Engineer: The surface our nanobody covers combines helices rich in basic residues with strands carrying aspartates and hydrophobic side chains. It belongs to a polymerase nucleotidyl transferase domain-containing protein.

The target sequence is: MAGIKIAEPTLQEIVRQLLTAGRPDKIILFGSTARGQSTIESDYDLLVVENTEQPRHLRAAPYRRALKNLGHPKDILVWTMREITEWQNVPNAFITTALREGRTLYER

The starting binder is: ELQLVESGGGLVQAGGSLTVSCAASGFTFSGYSMGWSRQAPGKERELVAYITPRGYPAYEDTVKGRFTISRDNAKNTLYLQMNSLKPEDTAMYYCAREDEDTGYFDYWGQGTQVTVSG

Predicted structure:
């Protein structure tokens, strides 16, 4: 995963905060395409995999609130394994890029 | 003051295509998830697509593969390209912005009508 410049203690804190805010099965760090354009130390995106009945668009808000004090706005995507499986075969889907190029920070 | 102005609606034949757009002002557009909701007569309003600040889209199953949401953060504009339109896609289409604290898309424009005859 080229170009992500986030200190390991910060990544550990991100994981800790997300685990407090919900019940993730897996947390993946991605978004390396922003590194060459950023004047800020870190820009990154998170994919959280969890089994939930919540509508997709409502899942991220608790995690976003948990990370608010850790700096810049982050895209936080929360998908179920079923949804990931459904979308893995769609050409050019971002989910396949995140799975291929991302770094797993946490897995249950 | 937050403003969301939709345009591009109209009458199309089934199987046809149409792009609607939304001009946003009064807030930092690039910092918010944006979406398209629609409401058909007698139906509940439904969020059919949204796109995150950094451009990651999501779609409801009923439009997946037919609709493409996109954004131009430099122009403060949101788009919905609708292909393979069906009569059941007939609705008022609303540009929507997410409330980042709740996740609900609670801020709406006036809407643009899309009518699919077939």
């Amino acid at each position: 995963m080229a170009g992500i410049k986030i200190a390991e203690p910060t990544l550990q804190e991100i994981v800790r905060q997300l685990l407090t805010a919900g019940r993730p099965d897996k947390i993946i760090l991605f978004g390396s395409t922003a590194r060459g354009q950023s004047t800020i130390e870190s820009d990154y995106d998170l994919l959280v995999v969890e089994n939930t009945e919540q509508p997709r668009h409502l899942r991220a808000a608790p995690y976003r609130r948990a990370l608010k004090n850790l700096g810049h706005p982050k895209d936080i995507l929360v998908w179920t394994m079923r949804e990931i499986t459904e979308w893995q075969n769609v050409p050019n889907a971002f989910i396949t890029t995140a799975l291929r190029e991302g770094r797993t920070l946490y897995e249950r | 003051e937050l403003q969301l102005v939709e345009s591009g609606g109209g009458l199309v034949q089934a199987g046809g295509s149409l792009t609607v757009s939304c001009a946003a002002s009064g807030f930092t557009f690039s910092g918010y998830s944006m979406g398209w909701s629609r409401q058909a007569p007698g139906k509940e309003r439904e969020l059919v697509a949204y796109i995150t600040p950094r451009g990651y889209p999501a779609y409801e199953d009923t439009v997946k593969g037919r609709f493409t949401i996109s954004r131009d953060n430099a122009k403060n504009t949101l788009y919905l390209q609708m292909n393979s339109l069906k009569p059941e896609d007939t609705a008022m289409y609303y540009c929507a912005r997410e409330d980042e604290d709740t996740g609900y898309f609670d801020y709406w424009g006036q809407g643009t009508q899309v009518t699919v005859s077939g």

Analyst: The binder's CDR2 loop lies mainly against the strands, and CDR3 against the helices. Numbering is sequential along each chain, not by an antibody scheme. All structures and outcomes here are predictions, untested by experiment.

Engineer: Binder Pro57 in CDR2 only grazes target Phe94. What happens to binding with Pro57→Ile?

Analyst: Predicted binding gets much weaker, and no reliable pose emerges. With so little contact to lose, proline probably matters because its ring shapes the loop.

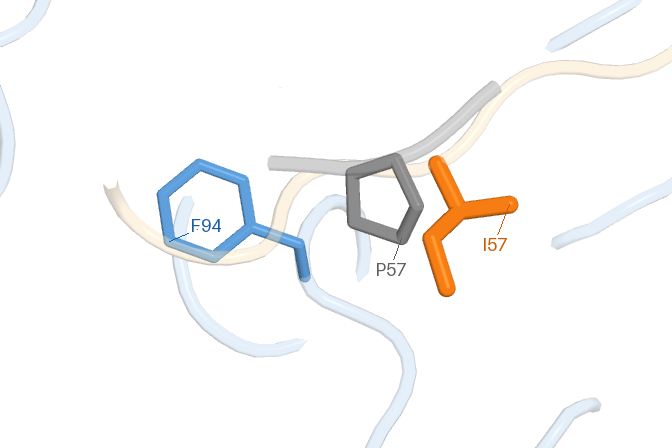
Pro57→Ile beside target Phe94, with the old side chain gray, the new one orange and the target blue. Dashes in these pictures mark polar contacts in a single prediction; some don't hold up in repeat predictions, and the text doesn't count them.

Engineer: In CDR2, Arg54 salt-bridges target Asp45 and contacts Asp75, while Tyr59 rests on target Trp87 and makes a backbone hydrogen bond to Arg56. Would Arg54→His/Tyr59→Thr be preferred over the start?

Analyst: Yes, it is predicted to bind better and becomes the incumbent, the design we build on. His54 fits against target Asp43, Asp45 and Asp75, hydrogen-bonding to the latter two. Thr59 keeps the backbone bond but loses Trp87. Histidine may suit this acidic cluster's shape, though either substitution could be responsible.

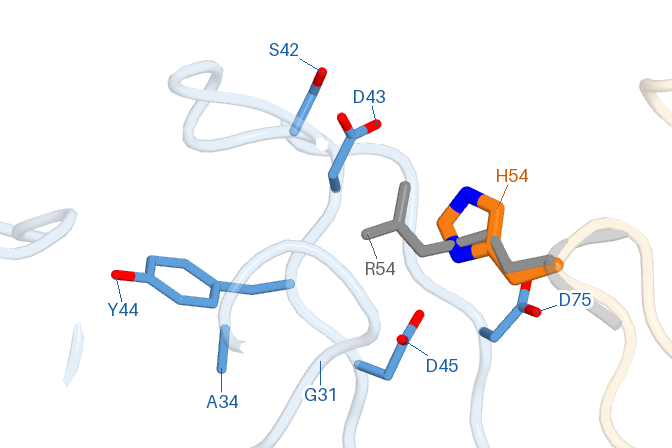
Arg54→His among target Asp43, Asp45 and Asp75.

Engineer: Glu98 in CDR3 forms a salt bridge with target Arg64. Is Glu98→Asp expected to enhance or reduce affinity?

Analyst: It is expected to reduce it sharply. Asp98 still makes the bridge, so the contacts don't explain the loss. The shorter side chain may impose a poorer geometry.

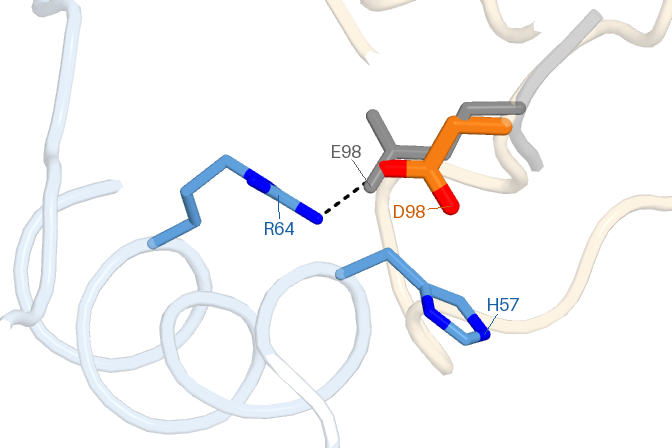
Glu98→Asp near target His57 and Arg64.

Engineer: Tyr56 in CDR2 nestles among target Phe30, Asp45, Asp75, Leu77 and Phe94, hydrogen-bonding to Asp45. Gly103 in CDR3 skims target His57, Leu58 and Ala61. Does Tyr56→Phe/Gly103→Asp improve on the incumbent?

Analyst: No, computed binding declines steeply, and the candidate cannot be placed reliably. Phenylalanine lacks the hydrogen-bonding hydroxyl, and aspartate adds bulk and charge beside a helix. Either could hurt.

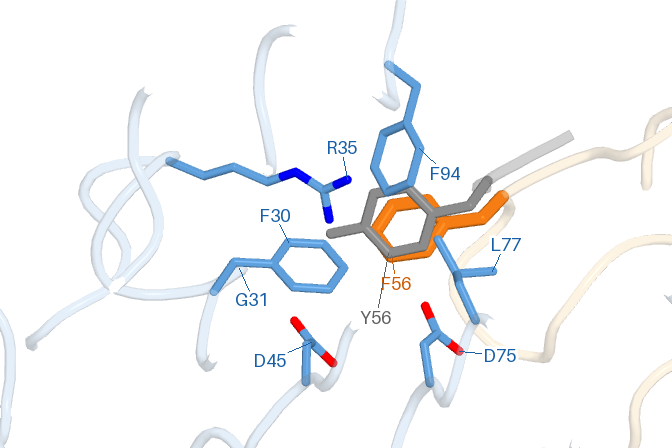
Tyr56→Phe among target Phe30, Asp45, Asp75, Leu77 and Phe94.

Engineer: Thr52 in CDR2 touches and hydrogen-bonds to target Asp75. What does Thr52→Ser/Tyr56→Asn do, replacing that same tyrosine too?

Analyst: Modelled binding becomes far weaker, with no dependable pose. Both side chains shrink, and asparagine probably cannot fill the ring's space, although the two effects aren't separated.

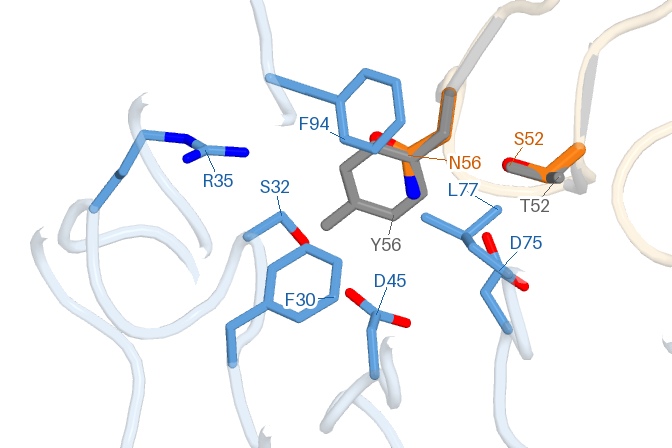
Thr52→Ser/Tyr56→Asn laid onto the incumbent's pose, near target Phe30, Asp45, Asp75 and Leu77.

Engineer: Binder His54 sits against the three target aspartates, and neighbouring Gly55 brushes target Asp75. What happens with His54→Gly/Gly55→Pro?

Analyst: Predicted binding gets weaker. Gly54 makes only backbone hydrogen bonds, to target Lys74 and Asp75, and Pro55 has no lasting contact. Losing the histidine ring or changing the loop's flexibility could explain it.

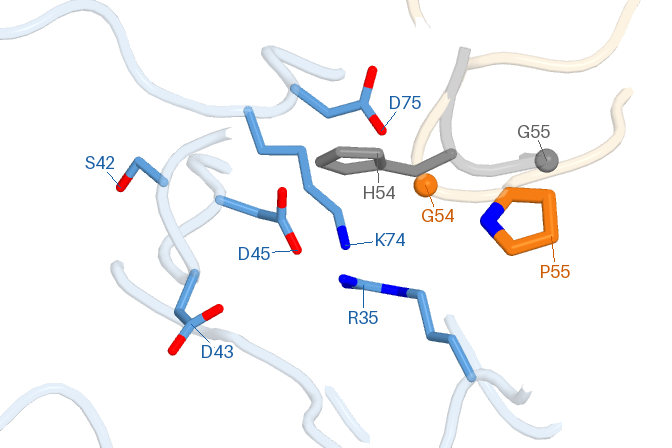
His54→Gly/Gly55→Pro near target Asp43, Asp45, Lys74 and Asp75.

Engineer: Tyr50 in CDR2 leans on target Arg56 and His57, and Asp101 in CDR3 has a backbone hydrogen bond to target Arg65. Would Tyr50→His/Asp101→Tyr be preferred?

Analyst: No, the incumbent is predicted to bind better. His50 touches only target His57, while Tyr101 keeps the backbone bond and lies against target Arg65 and Lys68. Removing a negative charge beside those basic residues may cost more than the packing returns.

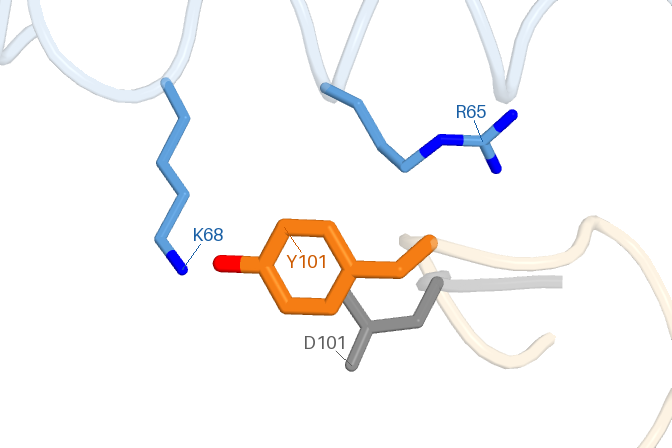
Asp101→Tyr beside target Arg65 and Lys68.

Engineer: Binder Thr52 bonds to target Asp75, and Phe105 in CDR3 rests on target His57. Should Thr52→Tyr/Phe105→Leu raise or lower affinity?

Analyst: It is expected to lower it greatly, and the binder's placement becomes uncertain. Tyrosine may be too large for threonine's space, or leucine may cover the histidine less well.

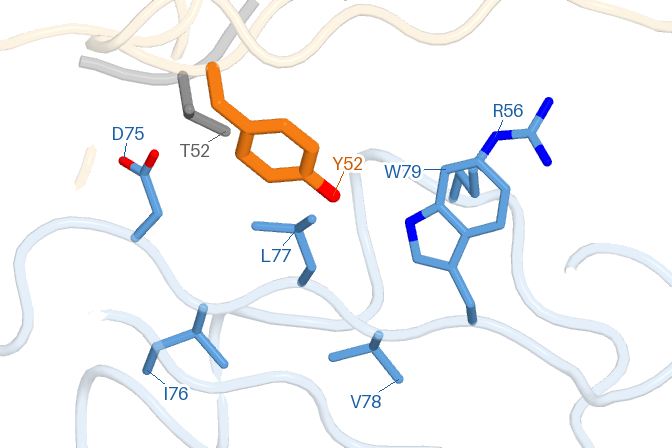
Thr52→Tyr near target Arg56, Asp75, Leu77 and Trp79.

Engineer: Binder Pro57 lightly touches target Trp79 and Phe94, and Thr59 has its backbone bond to target Arg56. Does Pro57→Thr/Thr59→Tyr improve binding?

Analyst: No, predicted binding falls a long way, without a convincing pose. The starting design accommodates Tyr59, so I suspect the loss of proline.

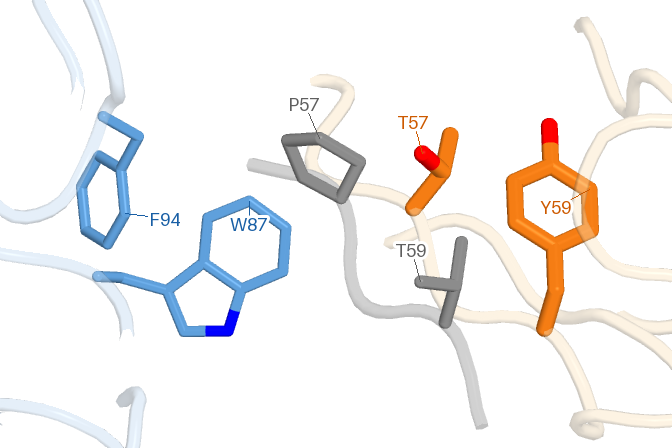
Pro57→Thr/Thr59→Tyr near target Trp87 and Phe94.

Engineer: Binder His54 contacts the target aspartates, while Ala58 in CDR2 just reaches target Arg56. What follows from His54→Arg/Ala58→Tyr?

Analyst: Computed binding becomes weaker, even though Arg54 salt-bridges target Asp43 and Asp45 and Tyr58 lies against target Arg56. Those contacts don't explain the decline; perhaps the larger side chains fit less comfortably.

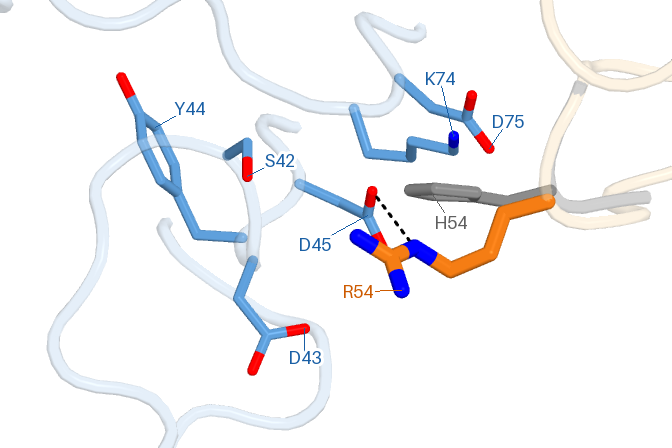
His54→Arg among target Asp43, Asp45, Lys74 and Asp75.

Engineer: Binder Tyr50 covers target Arg56 and His57, and Ala58 hardly meets that arginine. What happens with Tyr50→Thr/Ala58→Ser?

Analyst: Predicted binding improves, making this the incumbent. Thr50 keeps the His57 contact, and Ser58 hydrogen-bonds to target Arg56. Elsewhere, binder Asp101 gains a salt bridge to target Lys68, and framework Asp61 no longer sits close to the like-charged target Glu86. The pair may let the binder settle more favourably, but neither earns the credit alone.

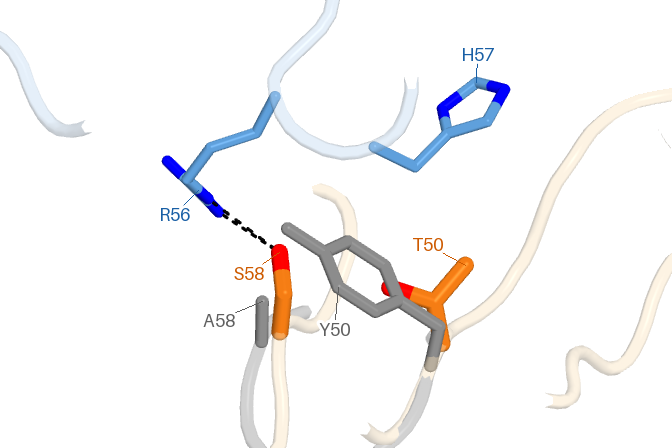
Tyr50→Thr/Ala58→Ser beside target Arg56 and His57.

Engineer: Binder Tyr56 still occupies its pocket by target Phe30 and Asp45, and Asp99 in CDR3 grazes target Arg64. Would Tyr56→Arg/Asp99→Tyr be preferred?

Analyst: No, the incumbent is predicted to bind far better, and this candidate has no trustworthy pose. Despite the nearby aspartates, arginine may suit a partly hydrophobic pocket poorly. Removing an acid near target Arg64 could also contribute.

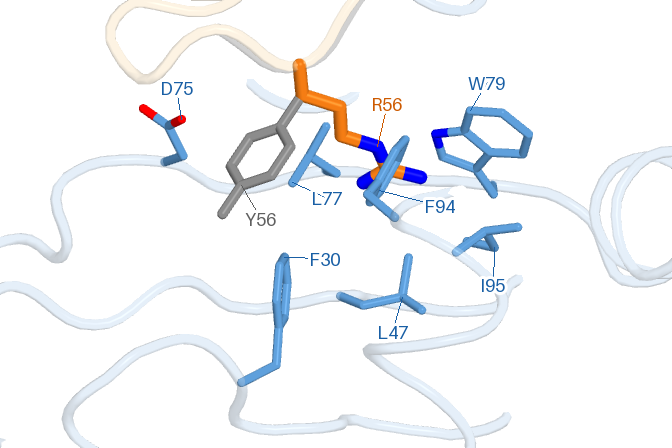
Tyr56→Arg laid onto the incumbent's pose, near target Phe30, Asp75, Leu77 and Phe94.

Engineer: Binder Ser58 hydrogen-bonds to target Arg56. Is Ser58→Leu likely to enhance or reduce affinity?

Analyst: A reduction is expected. Leu58 presses against target Arg56 and Trp79, and binder Asp61 gains a salt bridge to that arginine. These apparently don't make up for serine's hydrogen bond or small size.

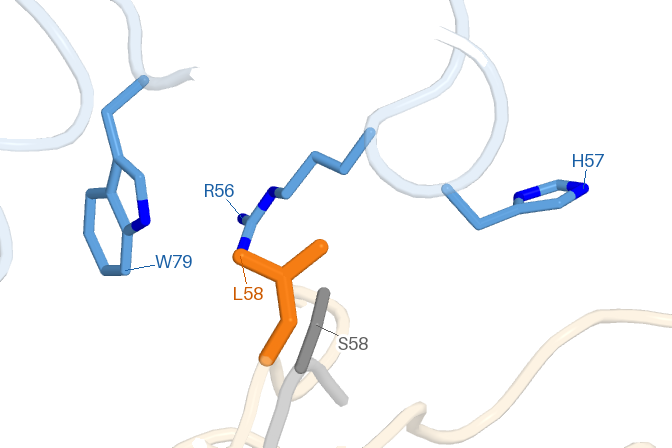
Ser58→Leu near target Arg56, His57 and Trp79.

Engineer: Binder Pro57 brushes target Phe94, and Gly103 skims target His57, Leu58, Ala61 and Arg64. Does Pro57→Val/Gly103→Gln improve on the incumbent?

Analyst: No, modelled binding declines severely, leaving the pose unresolved. Proline restricts the backbone and glycine permits unusual turns and close approaches, so either loop could be disturbed.

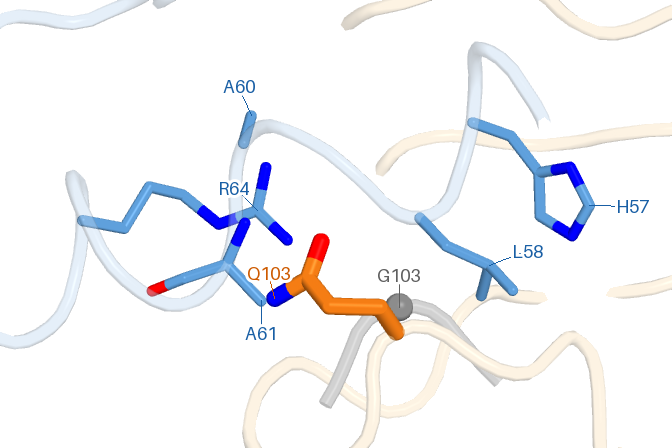
Gly103→Gln laid onto the incumbent's pose, beside target His57, Leu58, Ala61 and Arg64.

Engineer: Binder His54 hydrogen-bonds to target Asp45 and Asp75, and Ser58 to target Arg56. What is the consequence of His54→Arg/Ser58→Thr?

Analyst: Predicted binding becomes weaker. Arg54 again bridges target Asp43 and Asp45, while Thr58 touches target Arg56 without the hydrogen bond. That lost bond may matter, but since both returns to arginine also change position 58, the blame cannot be divided.

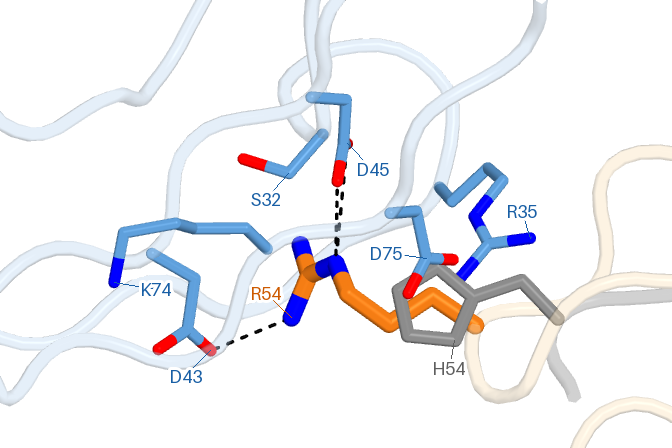
His54→Arg near target Asp43, Asp45 and Asp75.

Engineer: Binder Ser58 has that bond to target Arg56, and Thr102 in CDR3 only just reaches target Leu58, Ala61 and Arg65. What happens with Ser58→Arg/Thr102→Val?

Analyst: Modelled binding gets far weaker, and no settled pose appears. A long, positive side chain beside target Arg56 could bring both crowding and repulsion. Valine resembles threonine in shape but lacks its hydroxyl, so it may share the blame.

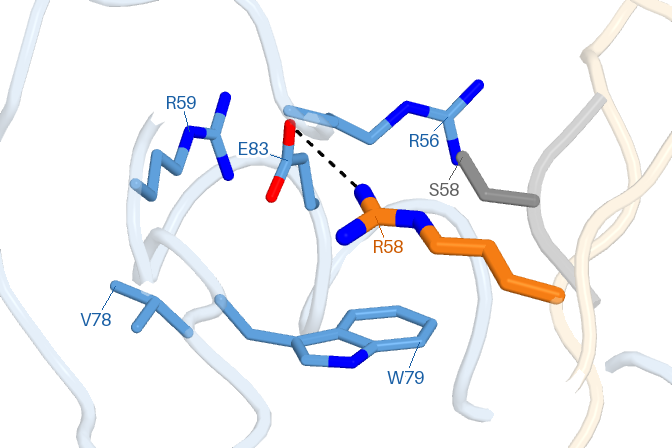
Ser58→Arg near target Arg56, Arg59, Trp79 and Glu83.

Engineer: Glu100 in CDR3 makes a backbone hydrogen bond to target Arg64. Would Glu100→Met be preferred over the incumbent?

Analyst: Yes, it is computed to bind better, and this candidate becomes the incumbent. Met100 keeps the bond and adds packing against that arginine. The glutamate forms no salt bridge, so a flexible nonpolar chain along the arginine probably makes better use of the position.

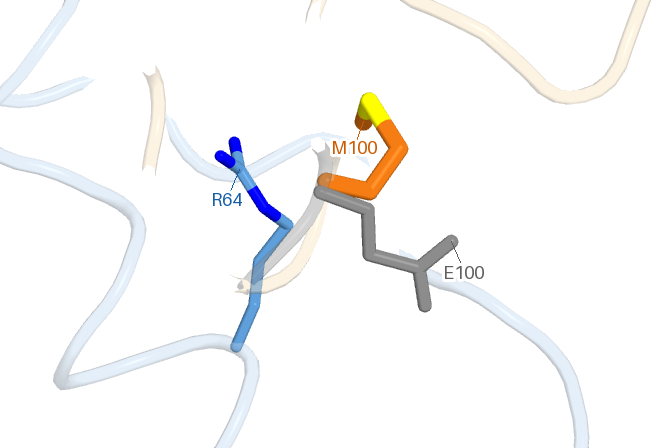
Glu100→Met beside target Arg64.

Engineer: Binder Pro57 makes only glancing contact with target Trp79 and Phe94. Is Pro57→Val, on its own, expected to enhance or reduce affinity?

Analyst: It is expected to reduce it drastically, and the binder cannot be positioned with confidence. Valine here is therefore damaging even with Gly103 intact. As with isoleucine and threonine, the likely cause is the loss of the ring that restrains the backbone right beside binder Tyr56.

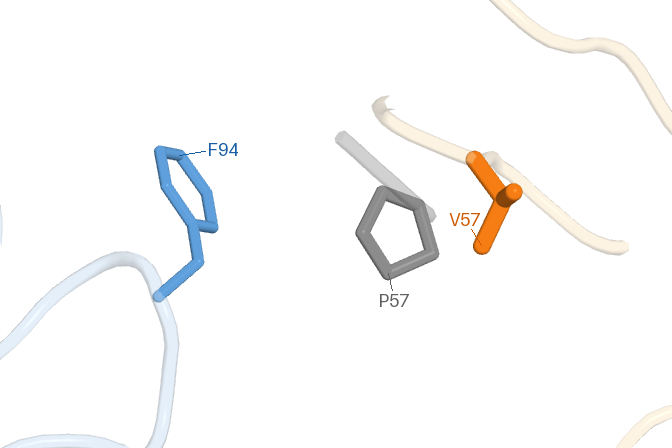
Pro57→Val beside target Phe94.

Engineer: Binder Tyr56 fills its pocket and hydrogen-bonds to target Asp45, while Ser58 bonds to target Arg56. Does Tyr56→Leu/Ser58→Glu improve on the incumbent?

Analyst: No, predicted binding declines greatly. Leu56 touches the same pocket residues but cannot hydrogen-bond to target Asp45. Glu58 rests against target Arg56 and Leu77 and hydrogen-bonds to Trp79, without bridging to the arginine. Nearby, binder His54 loses its hold on target Asp45 and gains a bond to Asp75, and binder Thr52 comes away from target Leu77. The disrupted network around Asp45 is a plausible cause, though either substitution could contribute.

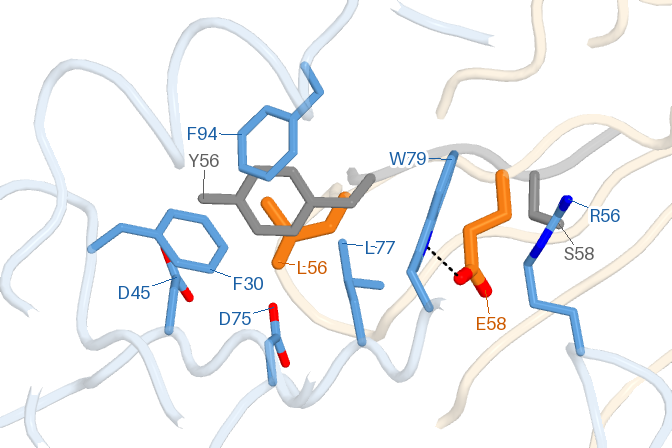
Tyr56→Leu/Ser58→Glu among target Phe30, Asp45, Arg56, Leu77 and Trp79.

Engineer: Which design comes out best overall?

Analyst: The one carrying Tyr50→Thr/Arg54→His/Ala58→Ser/Tyr59→Thr/Glu100→Met. It is predicted to bind far better than the start, and its interface is modelled with confidence.

Its sequence is: ELQLVESGGGLVQAGGSLTVSCAASGFTFSGYSMGWSRQAPGKERELVATITPHGYPSTEDTVKGRFTISRDNAKNTLYLQMNSLKPEDTAMYYCAREDMDTGYFDYWGQGTQVTVSG

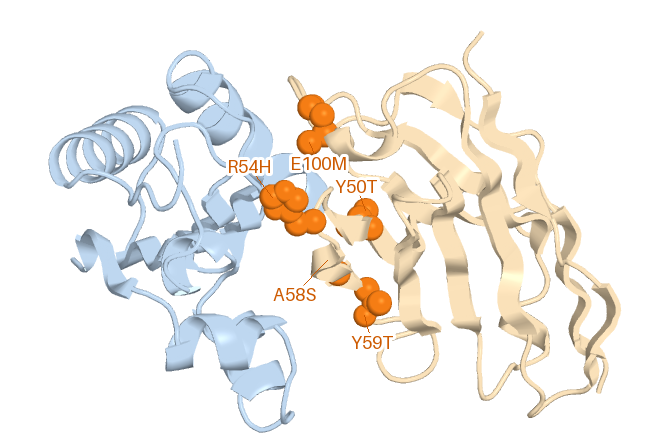
The final complex, with the target pale blue, the binder pale orange and the side chains that differ from the start as orange spheres.

Engineer: So what does this target want from a binder?

Analyst: The predictions favour a CDR2 that fits closely against the strands. Binder Tyr56 supplies both a ring for target Phe30, Leu77 and Phe94 and a hydroxyl for Asp45. Every candidate replacing it fares far worse, though each also carries another substitution. Binder Pro57 is worth keeping despite its slight contact, probably for the loop's shape.

Around them, the favoured side chains are modest in size and able to hydrogen-bond: Thr52 for target Asp75, His54 for the aspartate cluster and Ser58 for target Arg56. Binder Thr50 and Thr59 belong to the best design too, but their separate contributions are unknown.

Along the helices, the predictions favour acids where they form salt bridges, with binder Glu98 reaching target Arg64 and binder Asp101 reaching target Lys68, and a nonpolar Met100 lying along Arg64. Binder Leu47 and Phe105 cover target His57, binder Tyr104 meets target Leu58, and framework Lys64 rests on target Trp87.

They argue against shortening binder Glu98 or enlarging Ser58 and, less certainly, against adding bulk at Thr52 or Gly103. Matching charges is not enough on this surface: several candidates keep or gain salt bridges and are still predicted to bind more weakly.